# Tuning a minibinder for a GntR family regulator

The target is a bacterial GntR family transcriptional regulator.

Target sequence: MFILNPNAGEPIYRQLVEQIRRLIASGQLQPGTEMPSVRELANNNAINPMTISKAYSLLEAEGLLERQRGKPMTVASSERPTEDETKRLLRIQPQLQQLIQAARQLQLSHEAVLQEVARQLAAP

Starting minibinder: PPPTPEEREARALYRRFFERLAEDDSLTARQFDRRVAAEGVSPEVRAIFYRLVERGAYREALRQ

Predicted starting complex, target first:
Amino acid sequence: MFILNPNAGEPIYRQLVEQIRRLIASGQLQPGTEMPSVRELANNNAINPMTISKAYSLLEAEGLLERQRGKPMTVASSERPTEDETKRLLRIQPQLQQLIQAARQLQLSHEAVLQEVARQLAAP
Amino acid sequence: PPPTPEEREARALYRRFFERLAEDDSLTARQFDRRVAAEGVSPEVRAIFYRLVERGAYREALRQ
């Protein structure tokens, strides 16, 4: 199911999060699908169980997976991502911090930065 | 209910591994187990910790 490369220059947990996101967005993992257990996935991929645990936790935090008592982690309904926009905004915080630091170093006004961001968000 | 001392210790251990994962990302399951054993925690703390790992329970580990 997953293709994980420890030498790709990206942490394995991030690779896993991205692949699960793509499978959900494409509909290959449908709402209600039960995810493999952490132990099963770690053994099958010969990787650190903590890596799987972290990936599942991050996906639950952004609303793509959900926890049910006594059941495996499952794919959440499609309506949850829109319910939790604040959590989605938290995902871009590192990039926002980099932008803010650069803008301060270049002495760009708040208005100039906001206008340029708006222009680029409107671009395809 | 309030967490027991063992639950608090296990949650702290989980958070530590979660936050330091970049250093441990390439470990095998066996190497991970050795790293956990090196922490020297009690069998009860270790059992709770592995339960948290299996559940993907970072938010539970932070529970107030």

All structures and binding effects described here are predicted by computation, and none has been measured.

## Helix 1 and the surrounding contacts

The first trial, F18I+D24E+L27A+Y58L, comes out far behind the starting design in the prediction. In the starting binder, F18 rests against the target's M50 and K54, D24 and L27 make backbone hydrogen bonds to the target's N48, and Y58 touches the target's S57. The variant has no reliable placement on the target, so its contacts are unknown, and any of the swaps could be responsible.

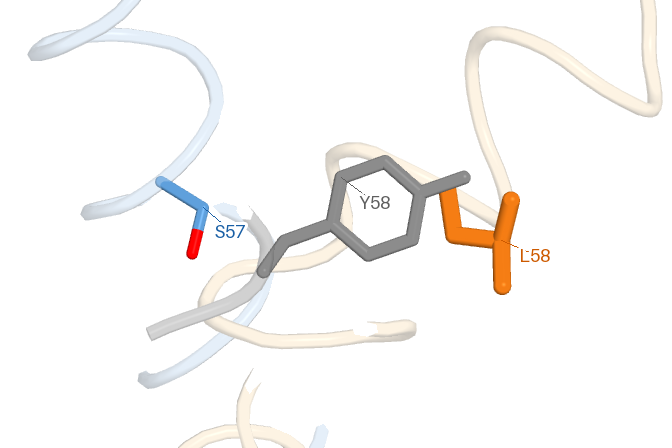
Y58L near the target's S57, with the old side chain in gray, the new one in orange and target residues in blue. Only one of the repeated predictions is pictured each time, with dashes for its possible hydrogen bonds; the discussion ignores those that don't recur across predictions.

The second trial is F18L alone, and predicted affinity decreases sharply. Again the complex cannot be modelled with confidence. Leucine keeps the hydrophobic character of binder position 18 but gives up the ring. The likely lesson is that the target's M50 and K54, both long and flexible, suit a broad, flat partner better than a branched one.

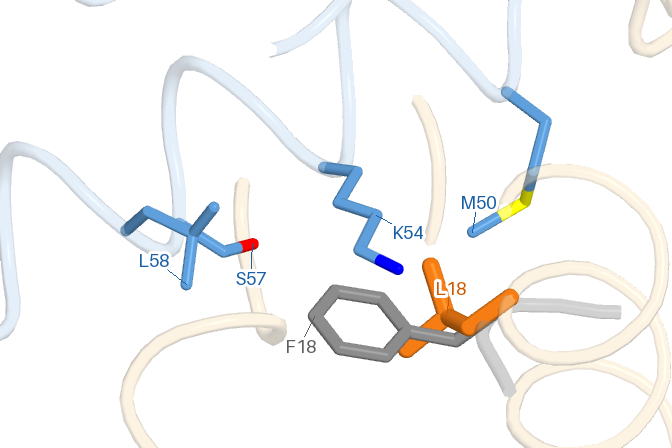
F18L beside the target's M50, K54, S57 and L58.

F18E+L27M+V53L+E54K is expected to hurt badly, and it yields no dependable pose. Besides losing the ring at 18, it alters the binder's V53, which sits against the target's P49 and M50. It also reverses the charge of the binder's E54, which hydrogen bonds to the backbone of the target's V38 and R39. These effects cannot be separated here.

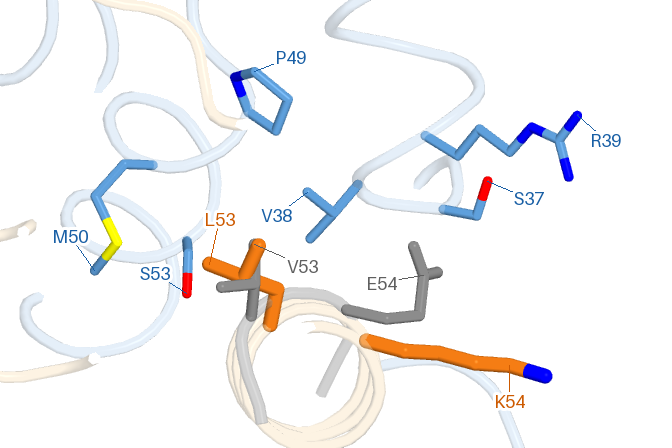
V53L+E54K with the target's S37, V38, R39, P49, M50 and S53.

## Helix 4 and the middle of the interface

R59Q leaves predicted affinity about where it was. The arginine, in the binder's helix 4, touches the target's A61, while the glutamine makes no lasting contact. Elsewhere, the binder's E54 picks up a contact with the target's S37. The arginine appears to contribute little, and the starting design remains the best design so far.

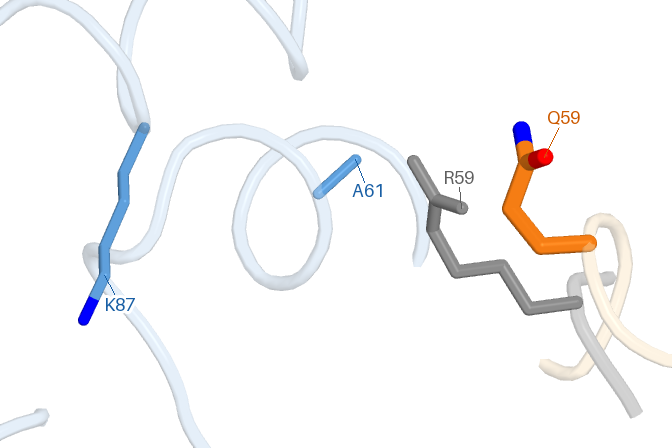
R59Q near the target's A61 and K87.

D24E+F32A+V53E+R59K scores far below the starting design, with no trustworthy model of the complex. The binder's F32 and V53 both cover the target's P49 and M50. Cutting one back to a methyl group and putting a charge on the other plausibly spoils that hydrophobic contact, although neither swap is tested alone.

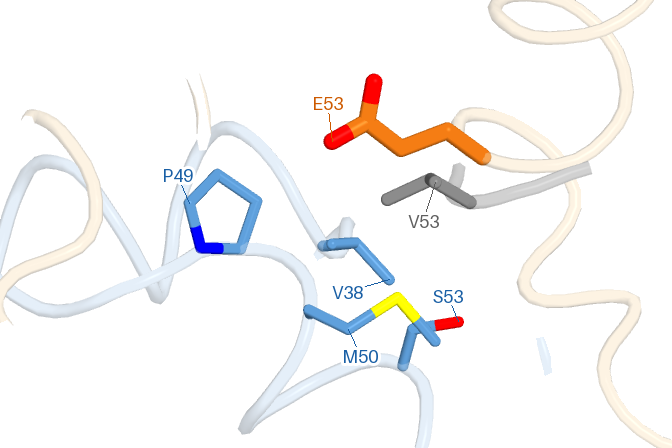
V53E facing the target's V38, P49, M50 and S53.

With Y14T, predicted affinity decreases steeply and the binder's position becomes uncertain. The tyrosine in helix 1 does two jobs, leaning on the target's M50 and hydrogen bonding to the target's S53. Threonine also has a hydroxyl, but it is probably too short to do either job from the same backbone position.

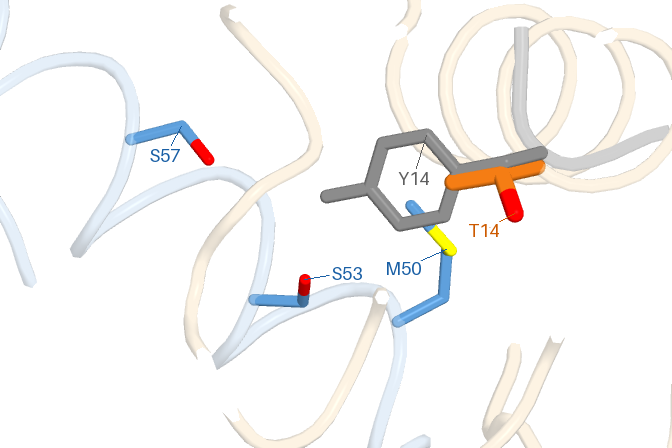
Y14T beside the target's M50, S53 and S57.

R59Y comes out ahead in the prediction. Where arginine touched only the target's A61, tyrosine lies against its S57, A61, L90 and R91. The ring seems to cover a surface that arginine and glutamine leave mostly unused.

The other end of the interface shifts too. The binder's L21 loses the target's Y13, M50 and T51 but gains a backbone hydrogen bond to N48, while the binder's A22 now touches M50 and bonds to T51 through its backbone. R59Y is carried forward into the best design so far.

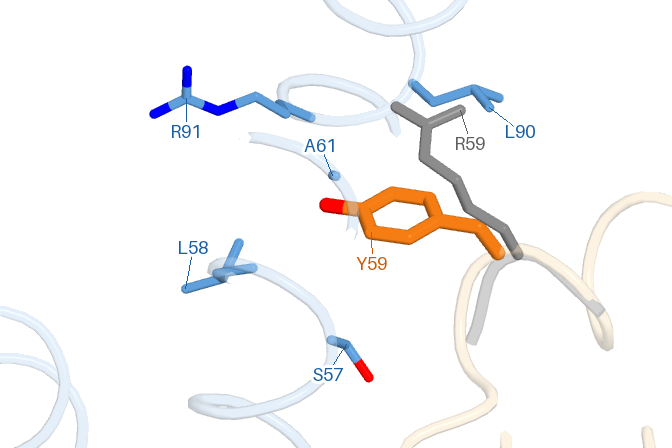
R59Y among the target's S57, L58, A61, L90 and R91.

In the next trial, L27Y+V53L+Y58V+Y59D falls far behind that design in the prediction, and no clear pose emerges. It replaces the binder's new Y59 with a short acid and removes the ring of Y58, which by now touches the target's P94. It also enlarges the binder side chains that meet the target's N48 and P49. Lost coverage and crowding are both possible causes.

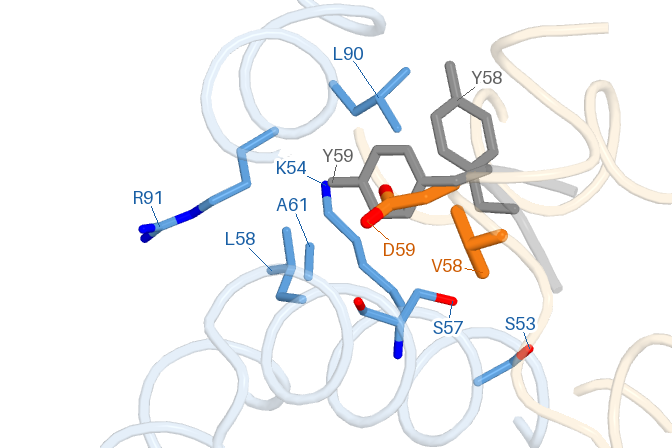
Y59D+Y58V near the target's S53, K54, S57, L58, A61, L90 and R91.

## Helix 2 and its neighbors

F18Y+L21F+A29D+Y58H is expected to help. The binder's Y18 keeps the contacts that phenylalanine made with the target's M50 and K54, consistent with a need for a ring there. F21 keeps the backbone hydrogen bond to the target's N48. In helix 2, A29 touched the target's P49, whereas D29 meets A42 and A46. H58 rests against the target's S57, replacing tyrosine's backbone bond to that residue and its contact with P94.

The binder's A22 also lets go of the target's M50, and Y59 of the target's A61. No single swap can be credited with the gain, and all four become part of the best design so far.

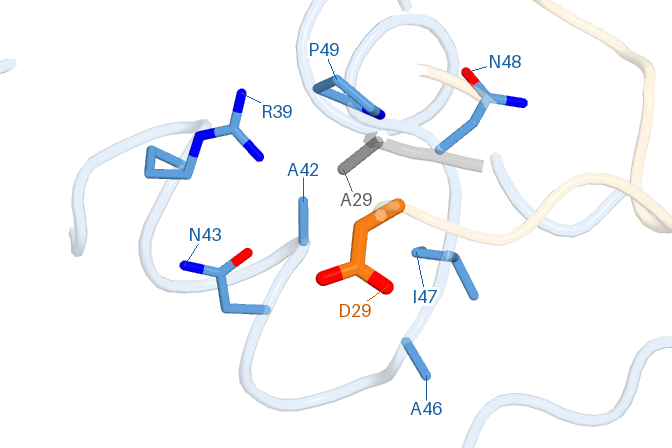
A29D with the target's R39, A42, N43, A46, I47, N48 and P49.

For E23D+D29E+F32Y+D33E, predicted affinity decreases a great deal, even though most contacts survive. The binder's D23 keeps the salt bridge to the target's K54 but loses glutamate's contact with Y13. E29 adds the target's N43 to A42 and A46, Y32 still covers P49 and M50, and E33 still pairs with R39. The binder's V53 slips off the target's M50. These modest changes do not readily explain so large a drop.

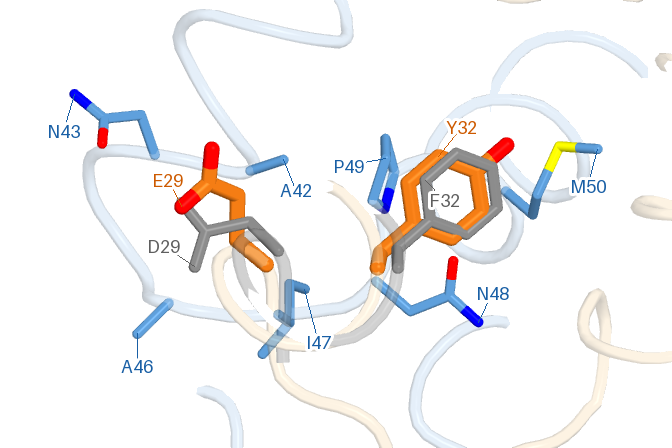
D29E+F32Y beside the target's A42, N43, A46, I47, N48, P49 and M50.

R63M makes no real difference in the prediction and is not kept. Neither arginine nor methionine at this position in the binder's helix 4 stays in contact with the target, which probably explains why the charge can go without consequence.

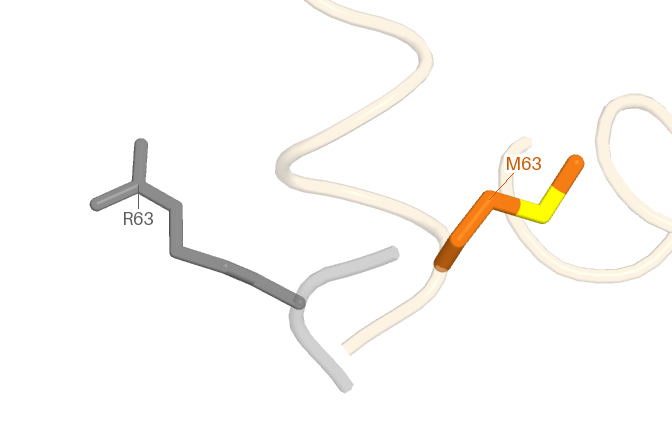
R63M, with no target residue close enough to be drawn.

D29I+F32Y+D33E+E54M scores far below the best design so far and cannot be placed reliably. Methionine cannot supply the side-chain hydrogen bonds that the binder's E54 makes to the target's V38 and R39 backbone, and isoleucine puts a bulky, branched group where D29 met the target's A42 and A46. F32Y and D33E have now appeared together in two large losses, which casts suspicion on them without isolating either.

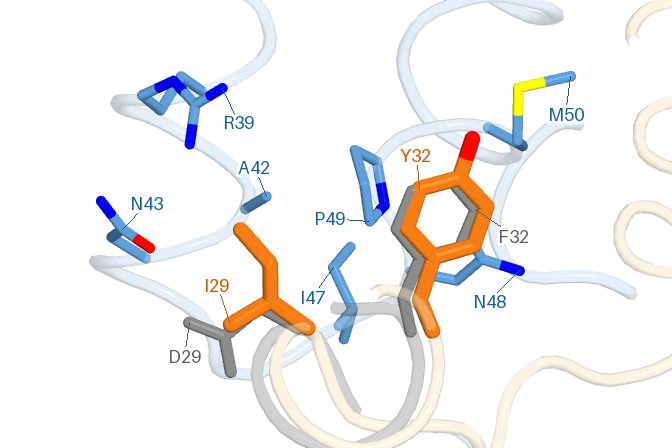
D29I+F32Y near the target's R39, A42, N43, I47, N48, P49 and M50.

D29N comes out level in the prediction. Asparagine keeps aspartate's contacts with the target's A42 and A46 and adds a hydrogen bond to N43. The negative charge therefore seems dispensable, and the extra bond brings no clear benefit, perhaps because water can already satisfy these polar groups. The binder keeps D29.

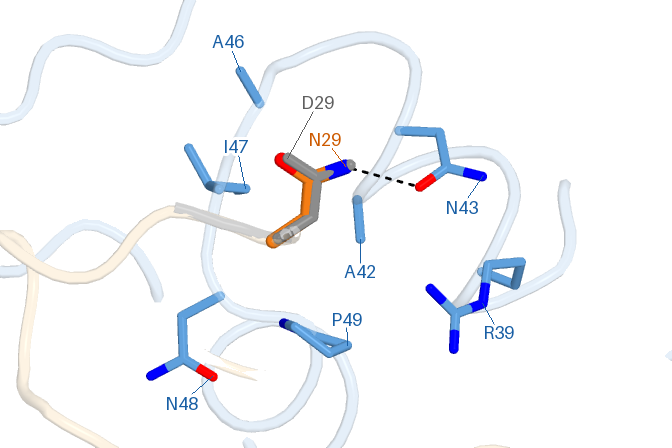
D29N with the target's R39, A42, N43, A46, I47, N48 and P49.

## Helix 3 and the residues that follow it

Y14L+V53F+H58S+Y59N is expected to hurt severely, and the modelling settles on no convincing pose. The binder loses the Y14 ring beside the target's M50, as it did with Y14T, and gains a bulky ring where V53 meets P49 and M50. The binder residues touching the target's S57 and P94 shrink as well. The loss of Y14 is a reasonable suspect, but it may not act alone.

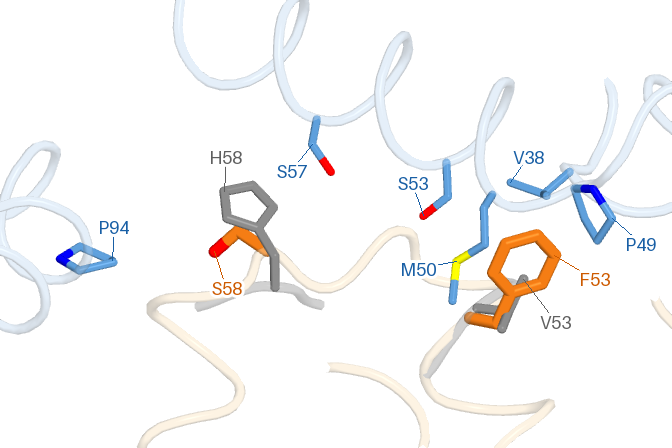
V53F+H58S near the target's V38, P49, M50, S53, S57 and P94.

Y59E scores about the same as the best design so far. By this stage the binder's Y59 touches only the target's P94, and glutamate makes no persistent contact. The tyrosine that helped earlier seems to matter less now that its wider contacts have gone, a reminder that a swap's value depends on the design around it. Y59 stays.

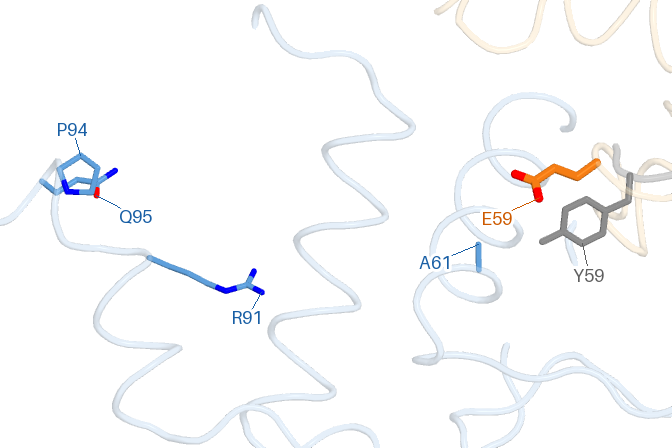
Y59E near the target's A61, R91, P94 and Q95.

With G56A, predicted affinity increases. In the loop after the binder's helix 3, glycine made a backbone hydrogen bond to the target's S57. Alanine instead touches the target's S53 and bonds through its backbone to R67, while the binder's V53 loses contact with the target's M50. The added methyl may fill a small gap and steady the loop, since alanine allows fewer backbone shapes than glycine. This variant becomes the best design so far.

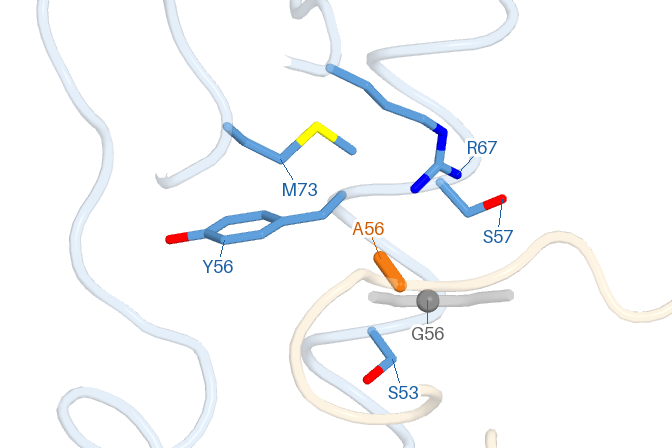
G56A among the target's S53, Y56, S57, R67 and M73.

E54R comes out far behind in the prediction, leaving no credible pose. The binder's glutamate lies against the target's S37 and V38 and hydrogen bonds to the backbone of V38 and R39. Backbone NH groups at the start of a helix make a classic site for a carboxylate. Arginine cannot accept those bonds, and it brings positive charge toward the target's R39. That reading also fits the losses in the trials containing E54K and E54M.

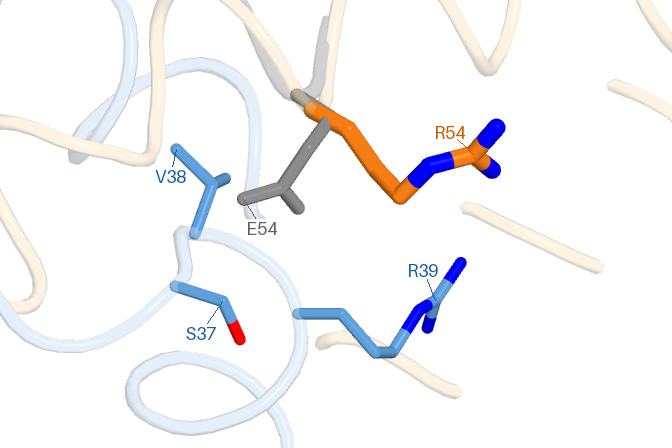
E54R beside the target's S37, V38 and R39.

## The whole interface

The best design overall carries F18Y+L21F+A29D+G56A+Y58H+R59Y. It scores far above the starting design, and its interface is predicted with confidence.

Final sequence: PPPTPEEREARALYRRFYERFAEDDSLTDRQFDRRVAAEGVSPEVRAIFYRLVERAAHYEALRQ

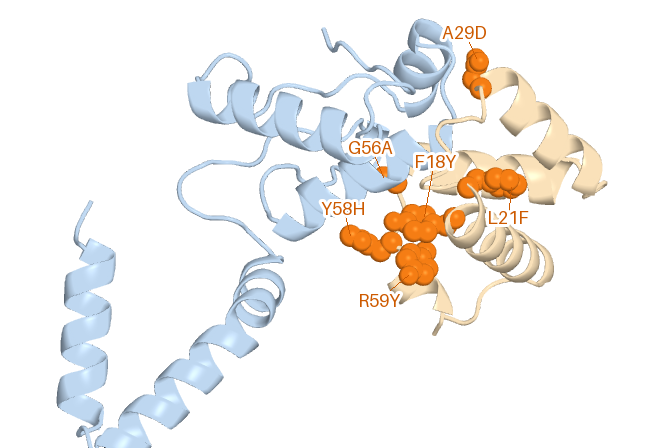
The final complex, with the target in pale blue, the binder in pale orange and the side chains that differ from the start as orange spheres.

The predictions favor a binder that surrounds the target's P49 and M50 with aromatic and hydrophobic side chains. Tyrosine at binder position 14 and phenylalanine or tyrosine at 18 have the clearest support, with the latter ring also meeting the target's K54. F32 and V53 complete this patch. Every variant that changes them does much worse, though always alongside other swaps.

Around that patch, the predictions favor glutamate at binder position 54 for the backbone of the target's V38 and R39, and alanine over glycine at 56, next to the target's S53. The final model also pairs the binder's E23 and D33 with the target's K54 and R39. The binder's F21, D24 and L27 hold the target's N48 through backbone bonds, D25 bonds to the backbone of the target's I12, and H58 hydrogen bonds to the target's S57, E60 and R67. The individual worth of these contacts is untested.

There is more freedom at binder position 29, where aspartate and asparagine fare alike, and at 63. Position 59 gains from tyrosine in one setting but has no steady contact in the final model. Above all, the predictions argue against giving up the rings at 14 and 18 or putting a positive charge at 54.